Reshaping a minibinder for a homing endonuclease domain

The target is a LAGLIDADG homing endonuclease domain-containing protein from Candidatus Omnitrophota: MFDDGQGDLFLSKEKQLLKWCRQKGVFSKAEVISFGTKNYYLRADRTVRDFVRQGIARKIGKDECMRRNLKGKMAWYEFVKIL

The starting design is an 83-residue minibinder: MSKKEKKLKKLLKILKQIIKILKKIANLLNADDDIKEIIKSAEETVDAGENRPKPPTIEQIVVLAMQAIKILKLLLGDDDDDD

A model of the two together, with the target as the first chain:
Amino acid sequence: MFDDGQGDLFLSKEKQLLKWCRQKGVFSKAEVISFGTKNYYLRADRTVRDFVRQGIARKIGKDECMRRNLKGKMAWYEFVKIL
Amino acid sequence: MSKKEKKLKKLLKILKQIIKILKKIANLLNADDDIKEIIKSAEETVDAGENRPKPPTIEQIVVLAMQAIKILKLLLGDDDDDD
């Protein structure tokens, strides 16, 4: 129903994205952009770059992408488990 | 329905046509599947927005417009570094 609380929609969208990243494990920039589109979250791809800077995710290098058969020109990311 | 809501529905219809044009351009250019997937997600999101009894907010339409601009940049190869 309606959310009557003092919701912080930016934190909610970021938490939704974090949950999605955890569930995917390995995901592309294209999938992040699509998530942003579907959820009206303009900063989704910027937020994933922030996750990488914070150590929450890592950018998979091109050599590793080739070995793992991760296709396309866009970047690939892997969720880093939190202990 | 208010005059503002009618204008928002017209803007969404215009955005839908822009995305259809981007889809045609992507097909003509044999764009990577990553880009085609992003376009498909935008098309689905606009279609869902049109089927709502209340139109998307202006902020939501702005997000979709910015995603359309991002798609156009990707089609033009604006990002030469693989990120």
């Amino acid at each position: 129903m309606f959310d009557d609380g003092q919701g912080d929609l930016f934190l909610s969208k970021e938490k939704q994205l974090l949950k999605w990243c955890r569930q995917k494990g390995v995901f592309s920039k294209a999938e992040v952009i699509s998530f942003g589109t579907k959820n009206y979250y303009l900063r989704a791809d910027r937020t994933v770059r922030d996750f990488v800077r914070q150590g929450i995710a890592r950018k998979i290098g091109k050599d590793e992408c080739m070995r793992r058969n991760l296709k396309g020109k866009m970047a690939w990311y892997e969720f880093v488990k939190i202990l | 329905m208010s005059k503002k809501e009618k204008k928002l529905k017209k803007l969404l219809k215009i955005l839908k046509q822009i995305i259809k044009i981007l889809k045609k351009i992507a097909n003509l250019l044999n764009a990577d599947d990553d880009i085609k997937e992003i376009i498909k997600s935008a098309e689905e999101t606009v279609d869902a927005g049109e089927n709502r009894p209340k139109p998307p907010t202006i902020e939501q339409i702005v997000v979709l417009a910015m995603q359309a601009i991002k798609i156009l940049k990707l089609l033009l190869g604006d990002d030469d570094d693989d990120d």

The site runs along a target helix from Lys29 to Lys38, through a loop bearing Tyr40 and Leu42, and on to Asp45, with Lys73 and Met74 in another loop. The binder meets it mainly with its second and third helices. All structures and binding changes here are computed predictions, not observations. Each step makes several substitutions in the parent, the best binder so far.

What does D32E/L64A/D79S do? The binder's Asp32 rests against target Lys73 and Leu64 against target Tyr40, while Asp79 grazes target Lys29. The variant is a much poorer predicted binder and is set aside. Glu32 still reaches Lys73, but Ala64 has no steady partner, and the binder's Thr45 also leaves Tyr40. Uncovering that aromatic ring may be the cost.

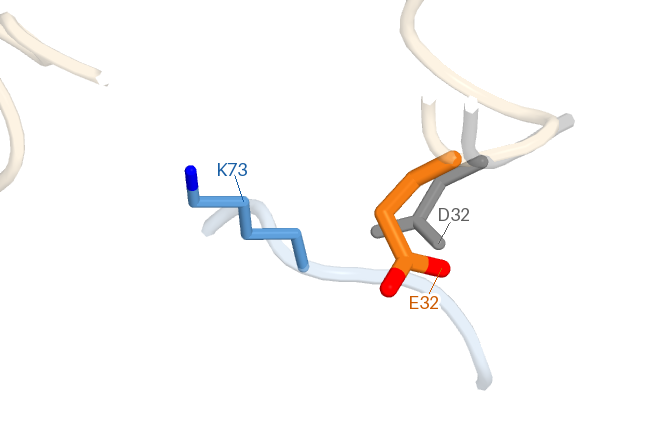
D32E beside target Lys73, with the old side chain gray, the new one orange and target residues blue. The close-ups each come from a single predicted structure, whose polar contacts are dashed; the discussion ignores those that don't recur across predictions.

How does D32E/E37K/L64A compare? It repeats two substitutions and changes the binder's Glu37, which brushes target Ser34. This is also predicted to be very damaging. Glu32 now forms a salt bridge and a backbone hydrogen bond with target Lys73, but Ala64 again sits idle. Good charge pairing at the edge seems unable to offset the loss.

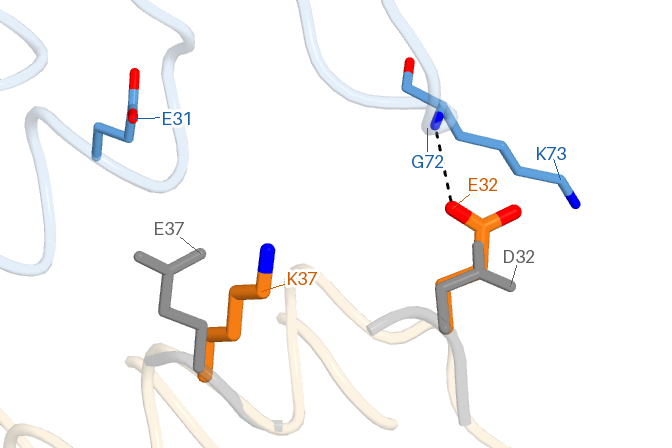
D32E and E37K with target Glu31, Gly72 and Lys73.

What about D34L/L64I/Q67S? Besides Leu64, this changes Asp34, which lies against target Ala30 and Met74, and Gln67, which hydrogen-bonds to target Thr37 and the Ile33 backbone. Predicted binding diminishes sharply, so the parent stays. Leu34 touches target Met74 and Trp76, and Ser67 keeps the Thr37 bond but not the other. Ile64 misses target Tyr40, suggesting that shape matters there as well as hydrophobicity.

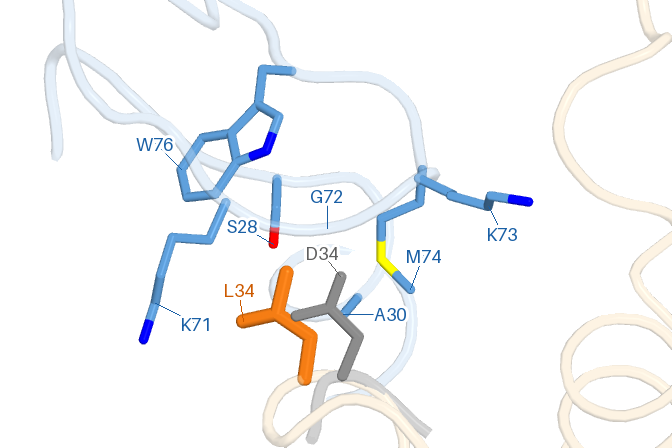
D34L among target Ala30, Lys73, Met74 and Trp76.

Where does D32Q/L64R/D82E lead? Asp32 and Leu64 contact target Lys73 and Tyr40, while Asp82, in the binder's tail, has no steady partner. The result is a far poorer predicted binder, and it is dropped. Arg64 hydrogen-bonds to target Tyr40 and the Thr37 backbone, but the binder shifts, and its Asp34 and Ile38 leave target Ala30. The new bonds may come at the expense of the overall fit.

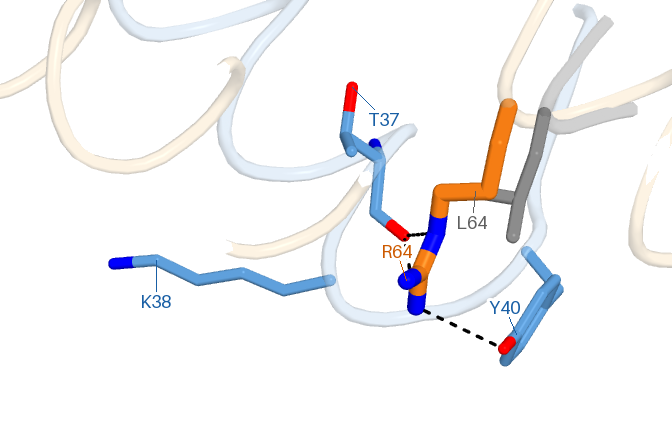
L64R with target Thr37, Lys38 and Tyr40.

What happens with V63A/Q67E/K70L/D82E? Val63 touches target Tyr40 and Leu42, Gln67 bonds to target Thr37 and Ile33, and Lys70 lies along Ile33 to pair with target Asp45. Asp82 is free. The set is predicted to diminish binding and is not kept. Ala63 no longer reaches Leu42, Glu67 loses the Ile33 bond, and uncharged Leu70 cannot form the salt bridge. Any of these could contribute.

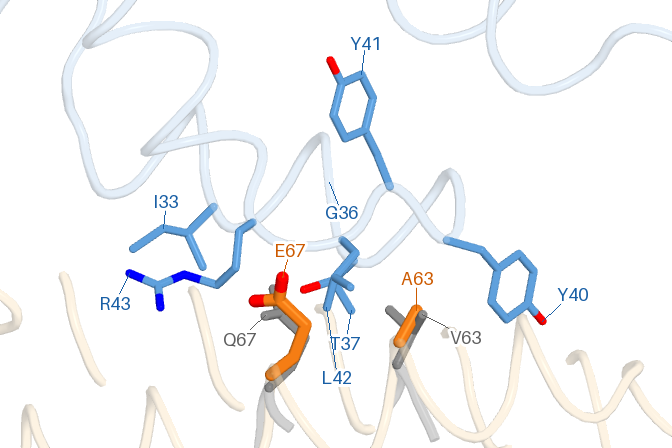
Q67E and V63A near target Ile33, Thr37, Tyr40 and Leu42.

And T45I/L74W/D83Y? The binder's Thr45 touches target Thr37 and Tyr40, Leu74 meets target Met74, and Asp83 pairs with target Lys59. The trio is predicted to be severely damaging and is discarded. No reliable bound arrangement emerges, so contacts cannot explain the result, though the larger side chains may crowd the interface.

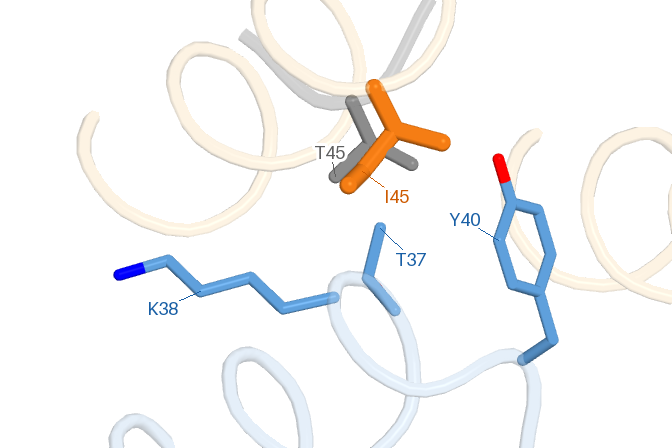
T45I beside target Thr37, Lys38 and Tyr40.

What comes of E37K/E50D/K70R/D80N? Lys70 contacts target Ile33 and Asp45, Glu37 skims target Ser34, and Glu50 and Asp80 have no steady partners. The combination is predicted to boost binding and becomes the parent. Arg70 keeps the Asp45 salt bridge and adds a hydrogen bond to the backbone of target Leu42. Arginine's broad guanidinium group can serve both partners, a plausible source of the gain, since the other new residues make little or no contact.

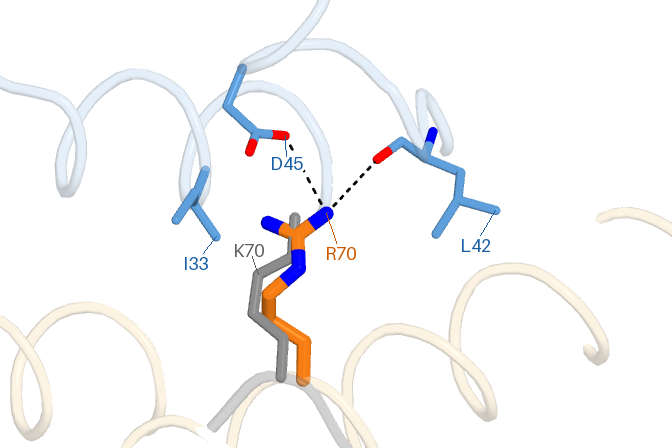
K70R with target Ile33, Leu42 and Asp45.

How does I38L/E44P/Q60R/D83M fare? Ile38 nestles among target Ala30, Ile33 and Met74, and Glu44 grazes target Lys38. Gln60 leans on target Tyr40, and Asp83 now pairs with target Arg49. Predicted binding falls steeply, and the parent stands. The complex is too uncertain to read, but proline lacks the backbone NH a helix needs, so Pro44 may distort the second helix.

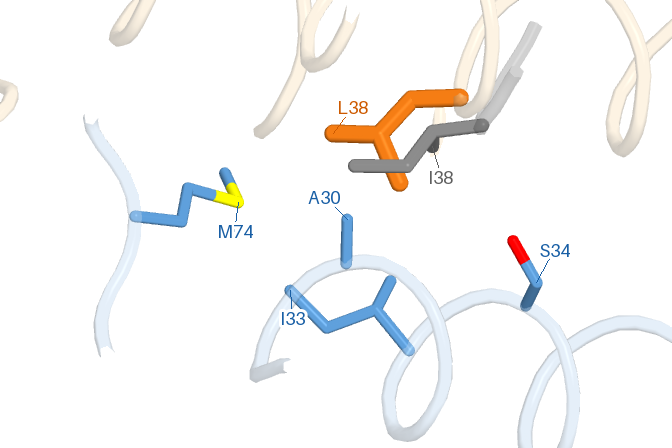
I38L among target Ala30, Ile33, Ser34 and Met74.

What follows from K37L/S41A/V63H? Lys37 only brushes target Glu31 and Ser34, Ser41 sits against Ser34, and Val63 touches target Tyr40 and Leu42. This is a better predicted binder, and it takes over as the parent. Leu37 settles against target Ala30 and Glu31, and Ala41 against target Ser34 and Lys38. His63 hydrogen-bonds to the backbone of target Thr37 and spans Tyr40, Tyr41 and Leu42. Its flat, polar ring seems to suit this loop, although all three substitutions may help.

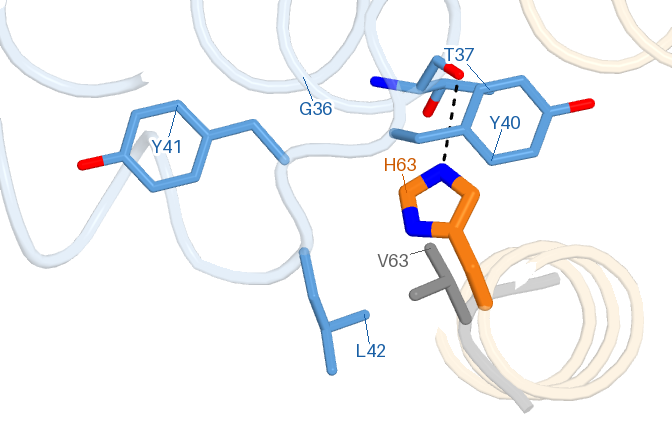
V63H with target Thr37, Tyr40, Tyr41 and Leu42.

What does L37F/L64S/D81E bring? Leu37 covers target Ala30 and Glu31, Leu64 touches target Tyr40, and Asp81 grazes target Lys29 and Lys59. The change is predicted to be damaging and is left behind. Phe37 extends to target Ser34, and Glu81 pairs with target Arg43 and Arg46 but approaches the like charge of Asp45. Ser64 lets go of Tyr40, which may again outweigh the gains.

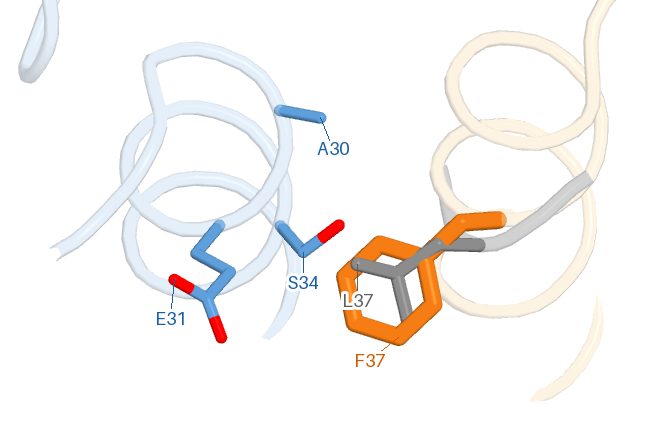
L37F beside target Ala30, Glu31 and Ser34.

What is the effect of T45K/R70W/D83N? The binder's Thr45 rests on target Tyr40, Arg70 engages target Ile33, Leu42 and Asp45, and Asp83 hovers near target Asp45 and Arg49. The outcome is a much poorer predicted binder, so the parent remains. With no dependable model of the complex the cause is open, though tryptophan cannot supply arginine's salt bridge.

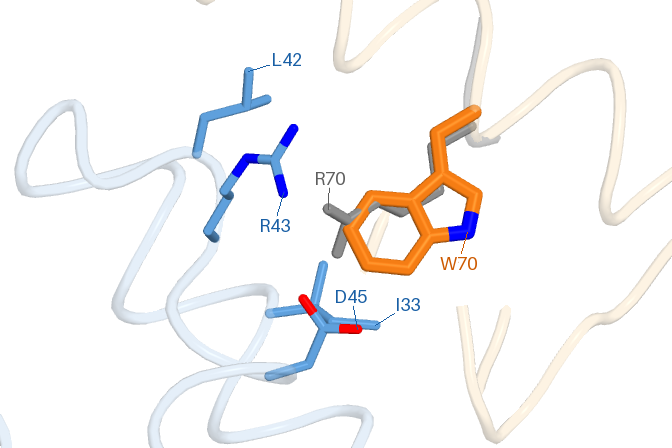
R70W near target Ile33, Leu42, Arg43 and Asp45.

How about A41K/E59K/Q67T? Ala41 fits against target Ser34 and Lys38, Glu59 has no steady contact, and Gln67 hydrogen-bonds to target Thr37. Together they are predicted to diminish binding and are not adopted. Thr67 touches Thr37 without the bond. Lys41 puts a positive charge beside Lys38, whose salt bridge to the binder's Glu44 disappears. Both losses are plausible costs.

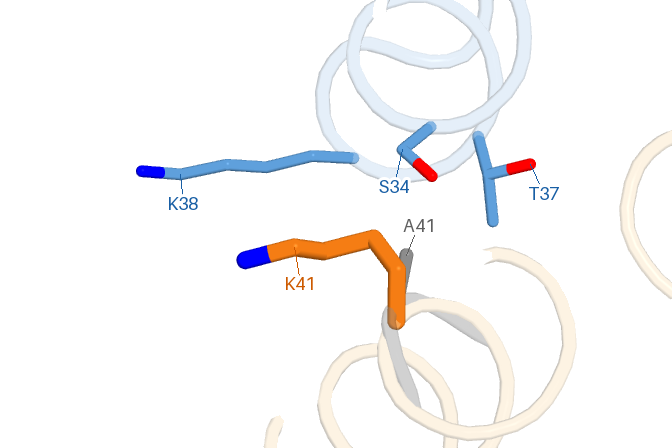
A41K with target Ser34, Thr37 and Lys38.

What happens under A41H/R52S/H63Q? Ala41 adjoins target Ser34 and Lys38, Arg52 has no steady partner, and His63 spans target Thr37 through Leu42. The prediction is heavily damaging, and the parent is unchanged. His41 hydrogen-bonds to Ser34, and Gln63 to the backbone of target Tyr40, Tyr41 and Leu42. Yet the binder's Leu37 and Glu44 lose their partners, perhaps because bulk at 41 pushes the second helix away.

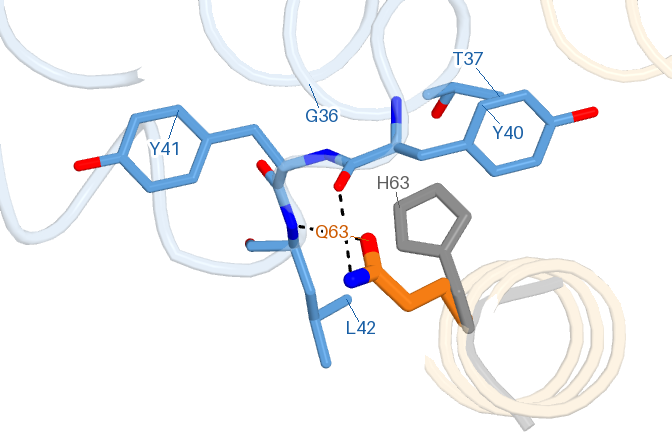
H63Q with target Thr37, Tyr40, Tyr41 and Leu42.

Where does I38L/H63L/D83N land? Ile38 touches target Ala30, Ile33 and Met74, His63 holds the target's Tyr40 loop, and Asp83 makes only glancing contact. A poorer predicted binder results and is passed over. Leu38 misses Met74, while Leu63 keeps target Tyr40 and Leu42 but cannot bond to Thr37. The binder's Asp32 also loses target Lys73. Nonpolar bulk alone seems insufficient at these positions.

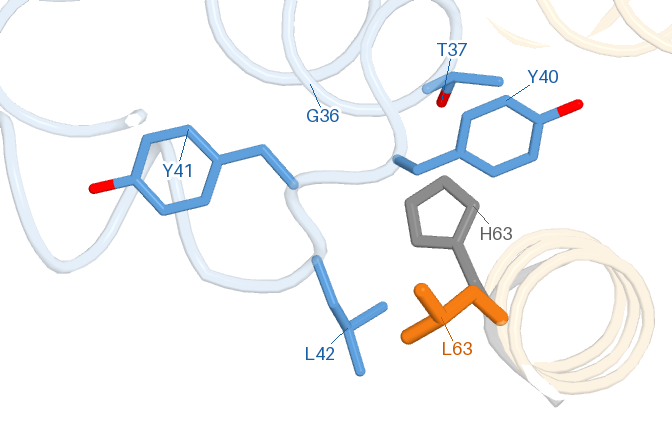
H63L beside target Thr37, Tyr40, Tyr41 and Leu42.

What does D34E/R70K/D81F/D83G do? Asp34 bonds to the backbone of target Lys73 and Met74, Arg70 links target Leu42 and Asp45, and both tail aspartates touch the target only lightly. Predicted binding diminishes, leaving the parent in place. Glu34 keeps its backbone bonds, and Phe81 and Gly83 reach Lys73. Lys70, however, merely grazes target Ile33, and losing arginine's links is the likeliest cost.

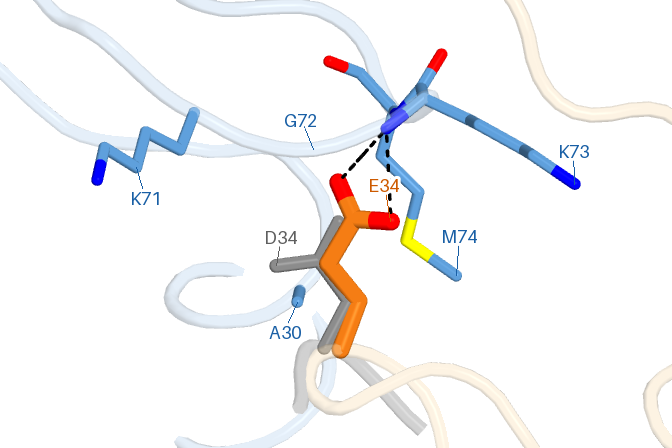
D34E with target Ala30, Gly72, Lys73 and Met74.

And what of L37S/E59I/H63S? Leu37 lies on target Ala30 and Glu31, Glu59 is free, and His63 reaches from target Thr37 to Leu42. The set is predicted to be damaging and is not carried forward. Ser37 makes only faint contact, Ile59 finds no partner, and Ser63 retains just target Tyr40. The binder's Gln67 also loses its Thr37 bond. The serines are probably too short to fill these spaces.

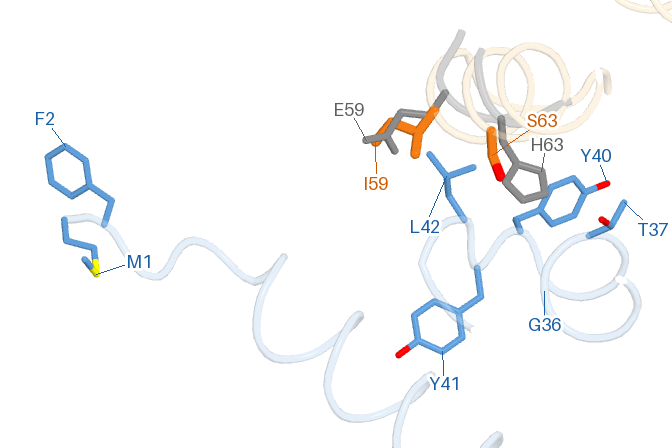
H63S and E59I with target Met1, Phe2, Thr37, Tyr40 and Leu42.

The best design overall comes from the K37L/S41A/V63H step and differs from the start by E37L/S41A/E50D/V63H/K70R/D80N. It is a far better predicted binder than the starting design, with a confidently modelled interface: MSKKEKKLKKLLKILKQIIKILKKIANLLNADDDIKLIIKAAEETVDAGDNRPKPPTIEQIVHLAMQAIRILKLLLGDDNDDD

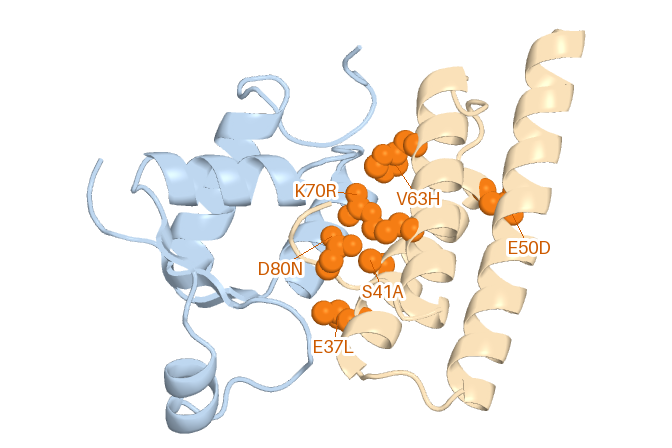
The final complex, with the target pale blue, the binder pale orange and side chains that differ from the start as orange spheres.

What does this target want? No substitution was tested alone, so the lessons rest on patterns. On the binder's third helix, the predictions favor His63, whose ring both covers the target's Tyr40 loop and bonds to the Thr37 backbone. They also favor Leu64 against target Tyr40, Gln67 hydrogen-bonded to target Thr37, and Arg70 bridging target Asp45 and the Leu42 backbone. The binder's Met66 and Leu74 add nonpolar contact with target Leu42 and Met74.

On the second helix, the predictions favor hydrophobic Leu37 and Ile38 around target Ala30, a small residue at 41, and Thr45 beside target Tyr40. Acidic side chains suit the edges, where the binder's Asp32 and Glu44 pair with target Lys73 and Lys38, and Asp34 bonds to the backbone of the Lys73 loop.

The predictions argue against replacing Leu64 or His63, removing the positive charge at 70, enlarging position 41 or putting proline in a helix. Extra contacts from the binder's tail do not rescue any variant that gives up these central interactions.